Mutating a nanobody against a bacterial Nudix hydrolase

The starting design is a nanobody that sets its three binding loops, the CDRs, and part of its framework against the C-terminal helices and loops of a Nudix hydrolase domain-containing protein from Pseudomonadota. All structures and binding outcomes here are computed, not measured.

Target: MTAIKTKALCIFRYQDKVLLSQGYDPSTDETYFRPIGGGIEFGETSRQAVEREVFEEIDQQMTDAKLLCVLENLFSFDGQPGHEIVFVYEAKFMDETLYKQPEIQGRESTGLSYIARWLSEEQITLKQYPVYPKGIEYWLFK

Starting nanobody: QVQLVESGGGLVQPGRSLRLSCAASGYPLSFYSAAWYRQAPGKQRELVASITRKGITNYADSVKGRFTISRDNGKNTVYLQMNSLKPEDTAVYYCNVGFRSYWGQGTQVTVSS

Modelled complex:
């Protein structure tokens, strides 16, 4: 059943870098990146969802969460339409030791493990990594 | 949505120069890193040059010393200065901003005697 999905994502920044989860697309044979987050559940605000998702996926608490924007993401993947409403937050980690960890282990709700990495604009640009969702790039770096 | 329009392509002799322009509208170009790619017939699209918002540049080995990427945020435009052109530079050149999110239509550059 085709449905509009609601997501909440969070941008964490440190110096010239942002924390992005690493994925792999076997259909294009490409590494891609996106901020940490996930689906908004019935009865949650987007703030509650993003706080829950960050805790569930990387076992971390955030502070100073602020809503930056809402993105409307209409796309096609593998011949199927996608439609997402994405609430984008910025925040800080309560545990400051994460800023010194080059890789952070995470788990999606599906059980799939991933690695999140601190990446600079220069690193993303040099490697020409795709960063999703479309529209996020304006908000990633100060 | 940012929209991109390339211009400045054409037919030139080897050893000559061209300057490509990529005019942005919709959002300020200062919000984005930018890049030029090219695609020759039958080949995959390849990165030619990139520039971050702070002006840090990178070039493909095949064009280093000959091509210069620059940006003028006041004119909302990205440029590619192409000097000492070779037949191997023949391709459609595409402007890209936003970490591969937004593309222009492309402009043809043909280098032949």
């Amino acid at each position: 059943m085709t449905a509009i999905k609601t997501k909440a994502l969070c941008i964490f920044r440190y110096q010239d870098k942002v924390l992005l989860s690493q994925g792999y697309d076997p259909s294009t044979d490409e590494t891609y990146f996106r901020p940490i987050g996930g689906g908004i559940e019935f009865g949650e605000t987007s703030r509650q969802a993003v706080e829950r998702e960050v805790f569930e996926e990387i076992d971390q608490q955030m502070t100073d969460a602020k809503l930056l924007c809402v993105l409307e993401n209409l796309f096609s993947f593998d011949g199927q339409p996608g439609h997402e409403i994405v609430f984008v937050y910025e925040a800080k980690f309560m545990d400051e030791t994460l800023y010194k960890q080059p890789e952070i282990q995470g788990r999606e709700s599906t059980g799939l493990s991933y690695i999140a990495r601190w990446l600079s604009e220069e690193q993303i640009t040099l490697k020409q990594y795709p960063v999703y969702p479309k529209g996020i790039e304006y908000w990633l770096f100060k | 949505q940012v929209q991109l329009v390339e211009s400045g392509g054409g037919l030139v002799q080897p050893g000559r120069s061209l300057r490509l322009s990529c005019a942005a509208s919709g959002y300020p170009l200062s919000f984005y890193s930018a890049a030029w790619y090219r695609q020759a017939p039958g080949k995959q699209r390849e990165l030619v040059a990139s520039i971050t918002r702070k002006g840090i540049t990178n070039y493909a080995d095949s064009v280093k010393g000959r091509f210069t990427i620059s940006r003028d945020n006041g004119k909302n435009t990205v440029y590619l200065q192409m000097n000492s052109l070779k037949p191997e530079d023949t391709a459609v050149y595409y402007c890209n901003v936003g970490f591969r999110s937004y593309w222009g239509q492309g402009t043809q550059v043909t280098v032949s005697s």

Numbering is sequential along each chain, not by an antibody scheme. The binder's Phe31 and Tyr32 in CDR1 rest on the target's Tyr138 and Glu137. CDR2 lies along the helix running from Glu121 to Leu126, framework Tyr37 and Leu47 meet Gln128, and CDR3 reaches from Ile124 to Phe141. Each trial makes one mutation in the incumbent, the best design so far.

Trial 1. Problem: Could serine 101 to tyrosine, in CDR3, give the binder a tighter hold?

Solution: No, a looser hold is predicted. Serine rests against the target's Lys134, whereas the tyrosine variant has no reliable pose. The ring may be too bulky here.

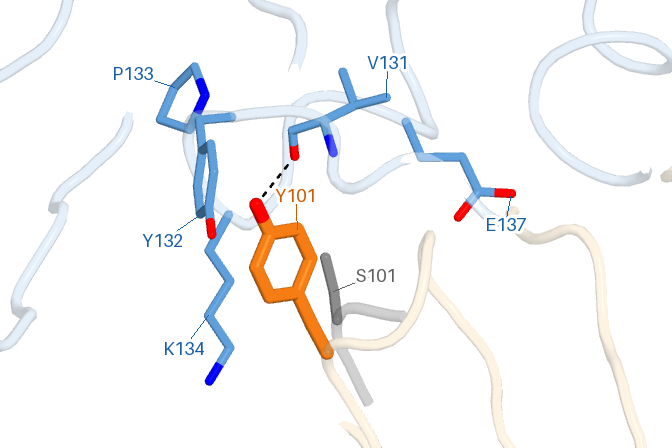
Serine 101 to tyrosine near Lys134 and Glu137, with the old side chain gray, the new one orange and target residues blue. Only one of the repeated predictions is pictured each time, with dashes for its possible hydrogen bonds; the text goes by what most predictions agree on, which may be fewer bonds.

Trial 2. Problem: Is the binder worse than the incumbent after tyrosine 102 to glutamate, in CDR3?

Solution: Yes, it is predicted to bind far worse. Tyrosine lies against the target's Lys134 and hydrogen-bonds to Glu137. Glutamate leaves the pose uncertain, perhaps because it removes the ring and brings negative charge toward Glu137.

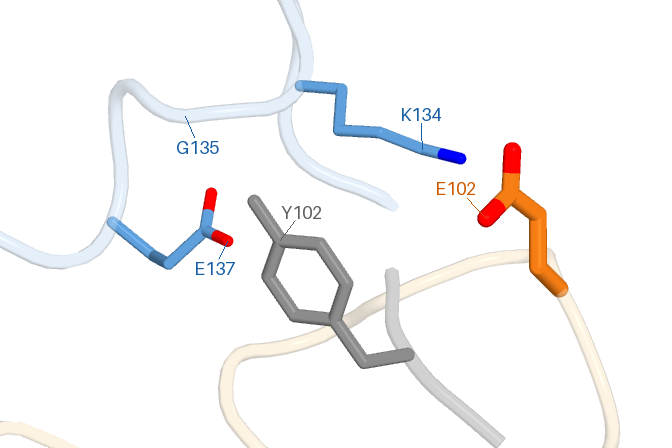
Tyrosine 102 to glutamate, laid onto the earlier pose, with the target's Lys134, Gly135 and Glu137.

Trial 3. Problem: Does arginine 100 to glycine, in CDR3, improve binding?

Solution: No, a large regression is computed. Arginine forms a salt bridge with the target's Glu30 and a hydrogen bond to the Gln128 backbone. Glycine has no side chain to pair with Glu30, and no dependable pose emerges.

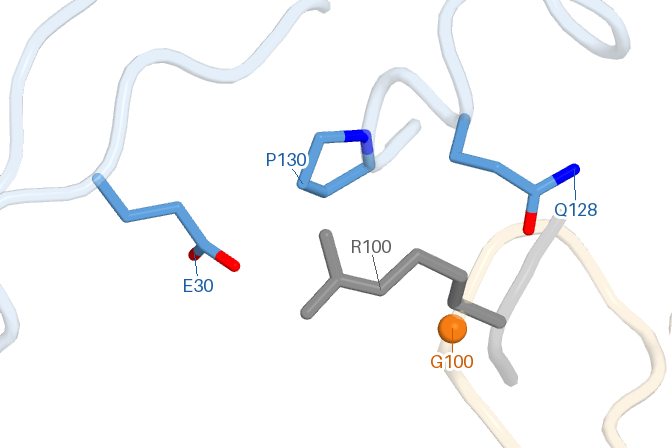
Arginine 100 to glycine, with the target's Glu30, Gln128 and Pro130.

Trial 4. Problem: Does serine 101 to phenylalanine reduce affinity?

Solution: Yes, predicted affinity decreases. Serine's contact with the target's Lys134 again gives way to an uncertain pose, suggesting that the ring, with or without a hydroxyl, is the difficulty.

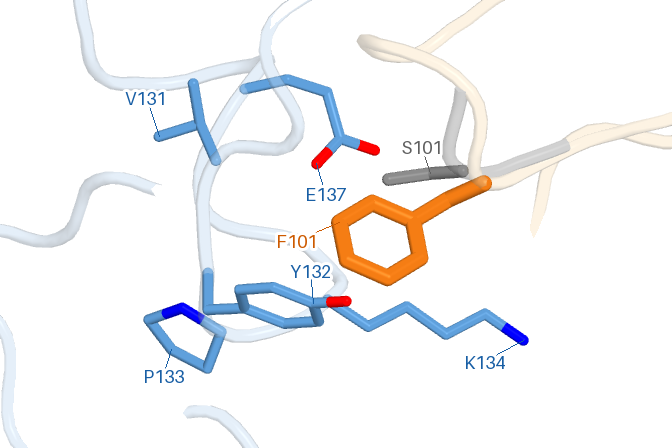
Serine 101 to phenylalanine, with the target's Val131, Lys134 and Glu137.

Trial 5. Problem: Will the target be bound less tightly after phenylalanine 99 to leucine, in CDR3?

Solution: No, far more tightly, by prediction. Leucine keeps phenylalanine's contacts with the target's Ile124, Val131 and Glu137, trades Glu121, Leu140 and Phe141 for Thr125 and Gln128, and adds a backbone hydrogen bond with Val131. The binder's Ser33 gains hydrogen bonds to Glu137 and its Ser50 meets Gln128, while its Tyr32 and Tyr37 lose their contacts. The smaller hydrophobic side chain probably lets the binder settle more snugly. This variant becomes the incumbent.

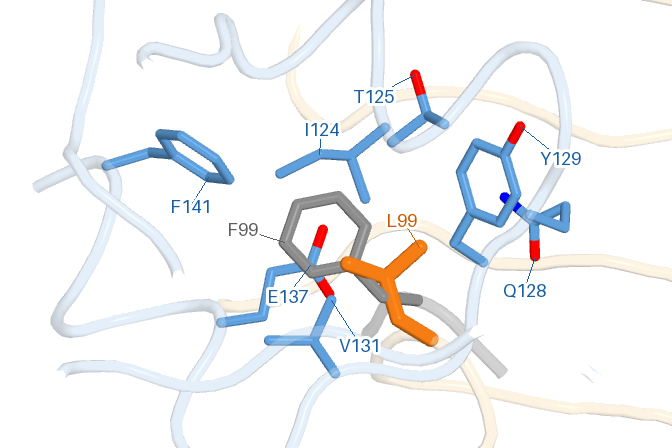
Phenylalanine 99 to leucine, with the target's Ile124, Thr125, Gln128, Val131 and Glu137.

Trial 6. Problem: Could arginine 53 to histidine, in CDR2, tighten the hold?

Solution: No, the modelled hold is much looser. Histidine still touches the target's Phe141 and hydrogen-bonds to Glu121, but arginine's salt bridge to Glu121 and bond to the Phe141 backbone disappear. Length and positive charge both seem to matter.

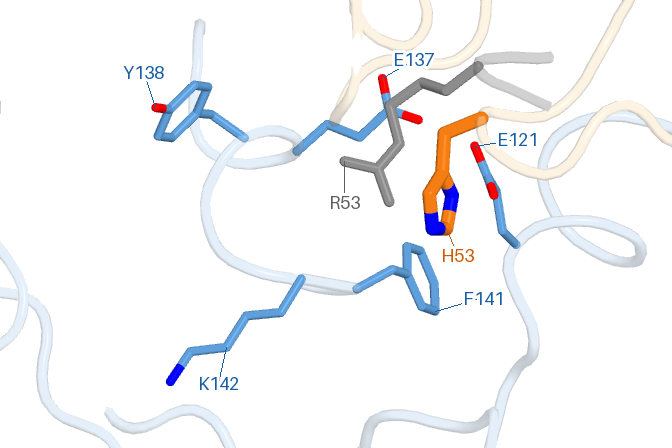
Arginine 53 to histidine, with the target's Glu121 and Phe141.

Trial 7. Problem: Is the binder worse after serine 101 to aspartate?

Solution: Yes, far worse binding is expected. In the incumbent, serine touches the target's Lys134 and hydrogen-bonds to the Gly135 backbone. Aspartate does both too, so these contacts do not explain the drop, though the binder's neighbouring Tyr102 slips off Gly135.

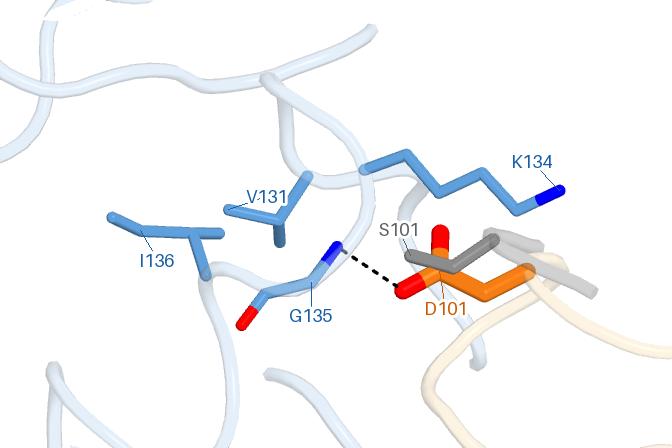
Serine 101 to aspartate, with the target's Lys134 and Gly135.

Trial 8. Problem: Does serine 50 to alanine, in CDR2, represent an improvement in binding?

Solution: No, it is a predicted regression. Both residues touch the target's Gln128, which loses contact with the binder's Leu99 but regains it with Tyr37. The smaller alanine may fill the space less well.

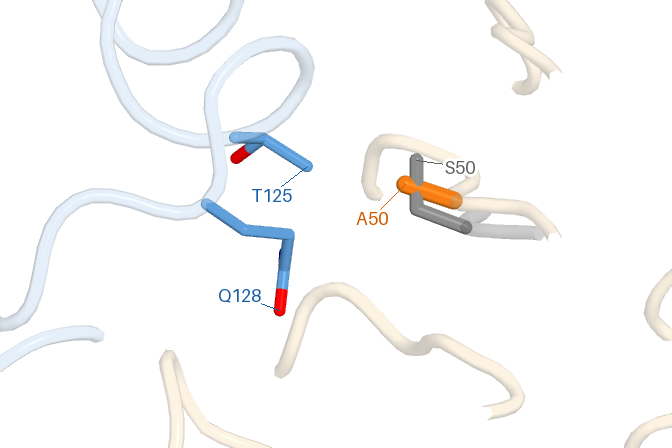
Serine 50 to alanine, with the target's Thr125 and Gln128.

Trial 9. Problem: Does tyrosine 102 to aspartate reduce affinity?

Solution: Yes, computed affinity falls sharply. Tyrosine covers the target's Lys134 and Gly135, while the aspartate variant cannot be placed with confidence. As with glutamate, an acid seems a poor substitute for the ring.

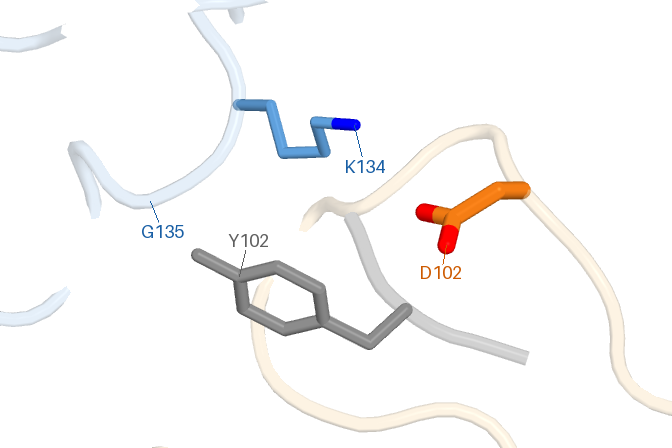
Tyrosine 102 to aspartate, laid onto the earlier pose, with the target's Lys134 and Gly135.

Trial 10. Problem: Will the target be bound less tightly after leucine 99 to glutamate?

Solution: Yes, far less tightly in the model, with no trustworthy pose. Leucine sits among the target's Ile124, Val131 and Glu137, where greasy side chains and a like charge probably make a carboxylate costly.

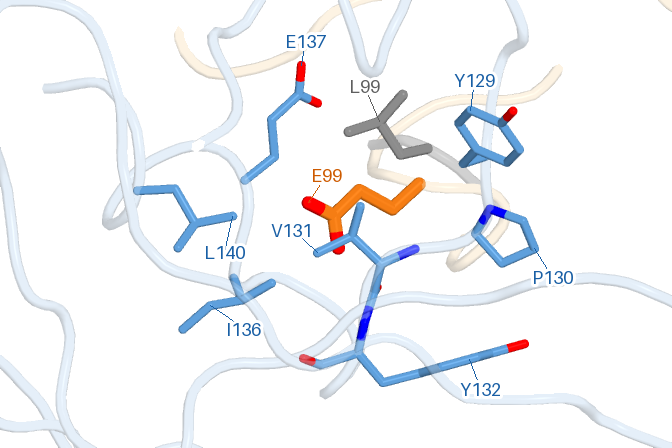
Leucine 99 to glutamate, laid onto the earlier pose, with the target's Val131, Glu137 and Leu140.

Trial 11. Problem: Could glycine 98 to aspartate, in CDR3, give a tighter hold?

Solution: No, a much looser hold is predicted. Glycine only grazes the target's Glu137, yet aspartate unsettles the pose. Crowding or charge repulsion could be responsible.

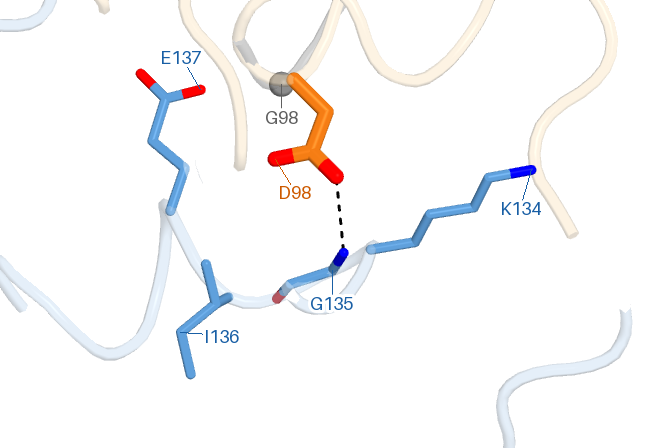
Glycine 98 to aspartate, with the target's Gly135 and Glu137.

Trial 12. Problem: Is the binder worse after serine 101 to isoleucine?

Solution: Yes, it is computed to bind far worse. Isoleucine still touches the target's Lys134 but loses serine's hydrogen bond to Gly135. Aspartate keeps that bond and also fares badly, so serine's small size may be the common thread.

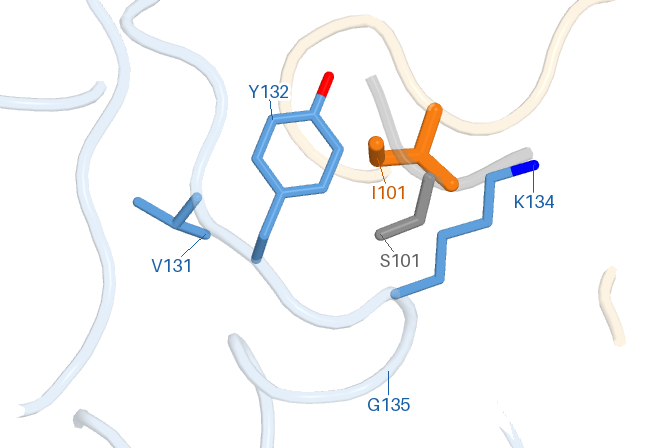
Serine 101 to isoleucine, with the target's Lys134 and Gly135.

Trial 13. Problem: Does serine 50 to leucine improve binding?

Solution: Yes, an improvement is predicted. Leucine keeps serine's contact with the target's Gln128 and extends to Leu126, while the binder's Tyr37 and Arg100 regain hydrogen bonds to Gln128. Hydrophobic reach, which alanine lacks, is the likely benefit. This variant is the new incumbent.

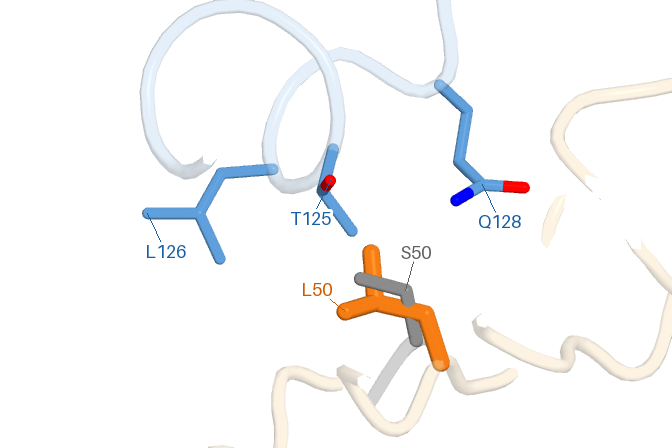
Serine 50 to leucine, with the target's Thr125, Leu126 and Gln128.

Trial 14. Problem: Does glycine 98 to threonine reduce affinity?

Solution: Yes, expected affinity drops steeply. Glycine brushes the target's Val131 and Glu137, and threonine leaves the pose in doubt. Since this replacement is neutral, the position probably needs glycine's compactness or backbone freedom.

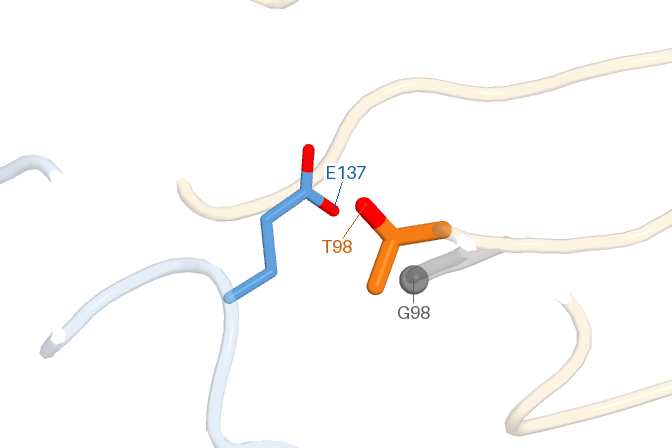
Glycine 98 to threonine, laid onto the earlier pose, with the target's Glu137.

Trial 15. Problem: Will the target be bound less tightly after arginine 53 to tryptophan?

Solution: Yes, much less tightly by prediction, and without a convincing pose. Arginine links the target's Glu121 and Phe141. Tryptophan cannot form the salt bridge, and the histidine result also points to that loss.

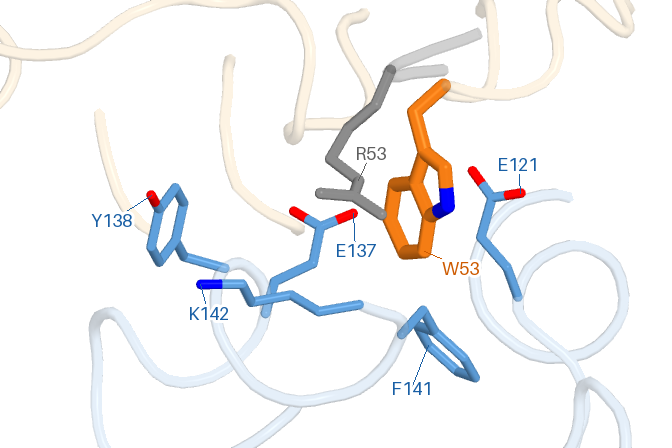
Arginine 53 to tryptophan, with the target's Glu121 and Phe141.

Trial 16. Problem: Could lysine 54 to glutamine, in CDR2, tighten the hold?

Solution: No, the predicted hold stays similar. Lysine hardly meets the target's Glu121, while glutamine hydrogen-bonds to it. The new bond may simply offset the lost positive charge. The incumbent keeps lysine.

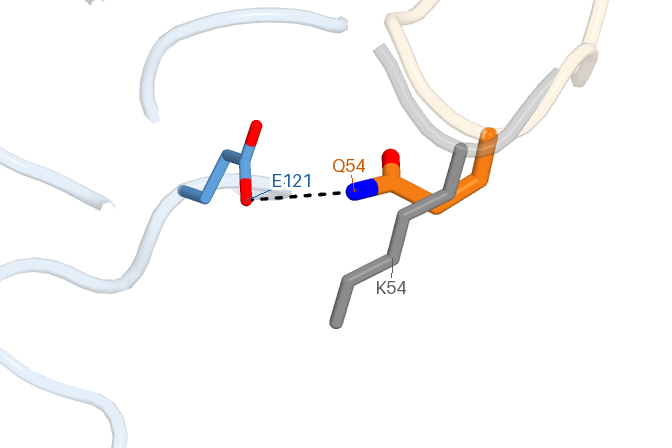
Lysine 54 to glutamine, with the target's Glu121.

Trial 17. Problem: Is the binder worse after asparagine 58 to aspartate, in CDR2?

Solution: No, it is predicted to bind better. Asparagine skims the target's Leu126, aspartate makes no lasting contact, and the binder's Arg100 loses its bond to the Gln128 backbone. The contacts leave the gain unexplained. This variant becomes the incumbent.

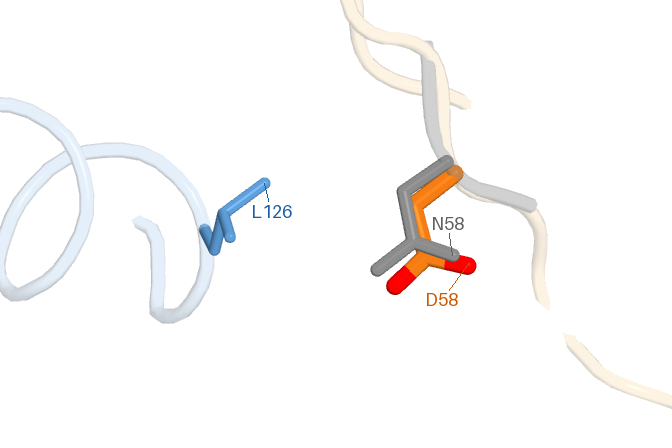
Asparagine 58 to aspartate, with the target's Leu126.

Trial 18. Problem: Does leucine 99 to valine represent an improvement in binding?

Solution: No, the model shows a regression. Valine keeps the target's Ile124, Gln128 and Glu137 but loses Thr125 and Val131. Leucine appears to be the right size, with valine too short and phenylalanine too large.

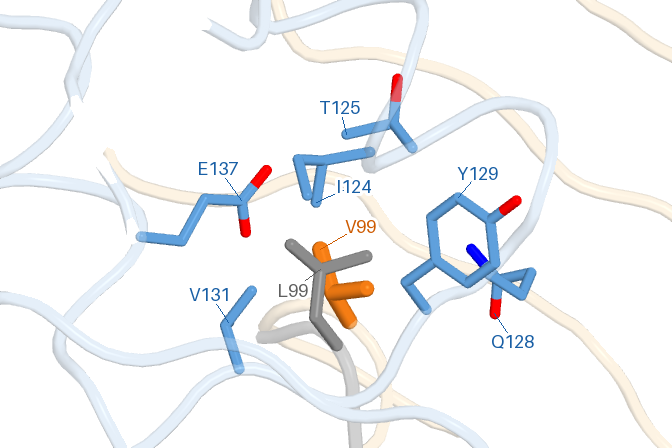
Leucine 99 to valine, with the target's Ile124, Thr125 and Val131.

The best design overall carries phenylalanine 99 to leucine, serine 50 to leucine and asparagine 58 to aspartate. It is predicted to bind far better than the start, with a confidently modelled interface.

Final nanobody: QVQLVESGGGLVQPGRSLRLSCAASGYPLSFYSAAWYRQAPGKQRELVALITRKGITDYADSVKGRFTISRDNGKNTVYLQMNSLKPEDTAVYYCNVGLRSYWGQGTQVTVSS

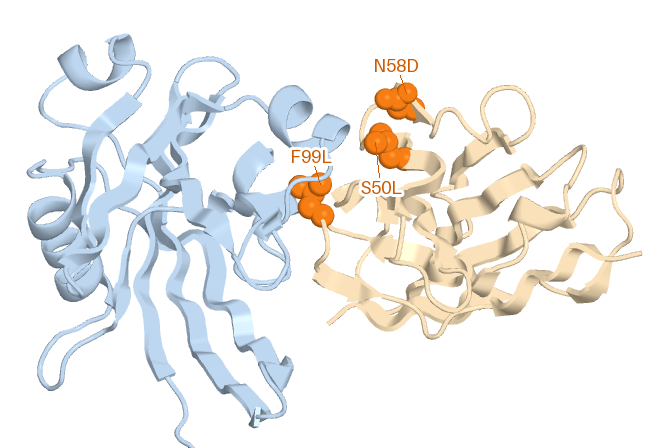
The final complex, with the target pale blue, the binder pale orange and side chains that differ from the start as orange spheres.

Against this target, the predictions favor medium-sized hydrophobic side chains at two binder positions: Leu99 against the target's Ile124, Thr125 and Val131, and Leu50 against its Leu126 and Gln128. They favor arginines at 53 and 100, paired with the target's Glu121 and Glu30. Along the target's Lys134 and Gly135 they prefer a small serine at 101 and tyrosine at 102, with glycine kept at 98. Aspartate at 58 helps for unclear reasons, and position 54 accepts lysine or glutamine. The predictions argue against acids at 98, 99, 101 and 102, larger side chains at 98 or 101, shrinking 50 or Leu99, and giving up either salt bridge.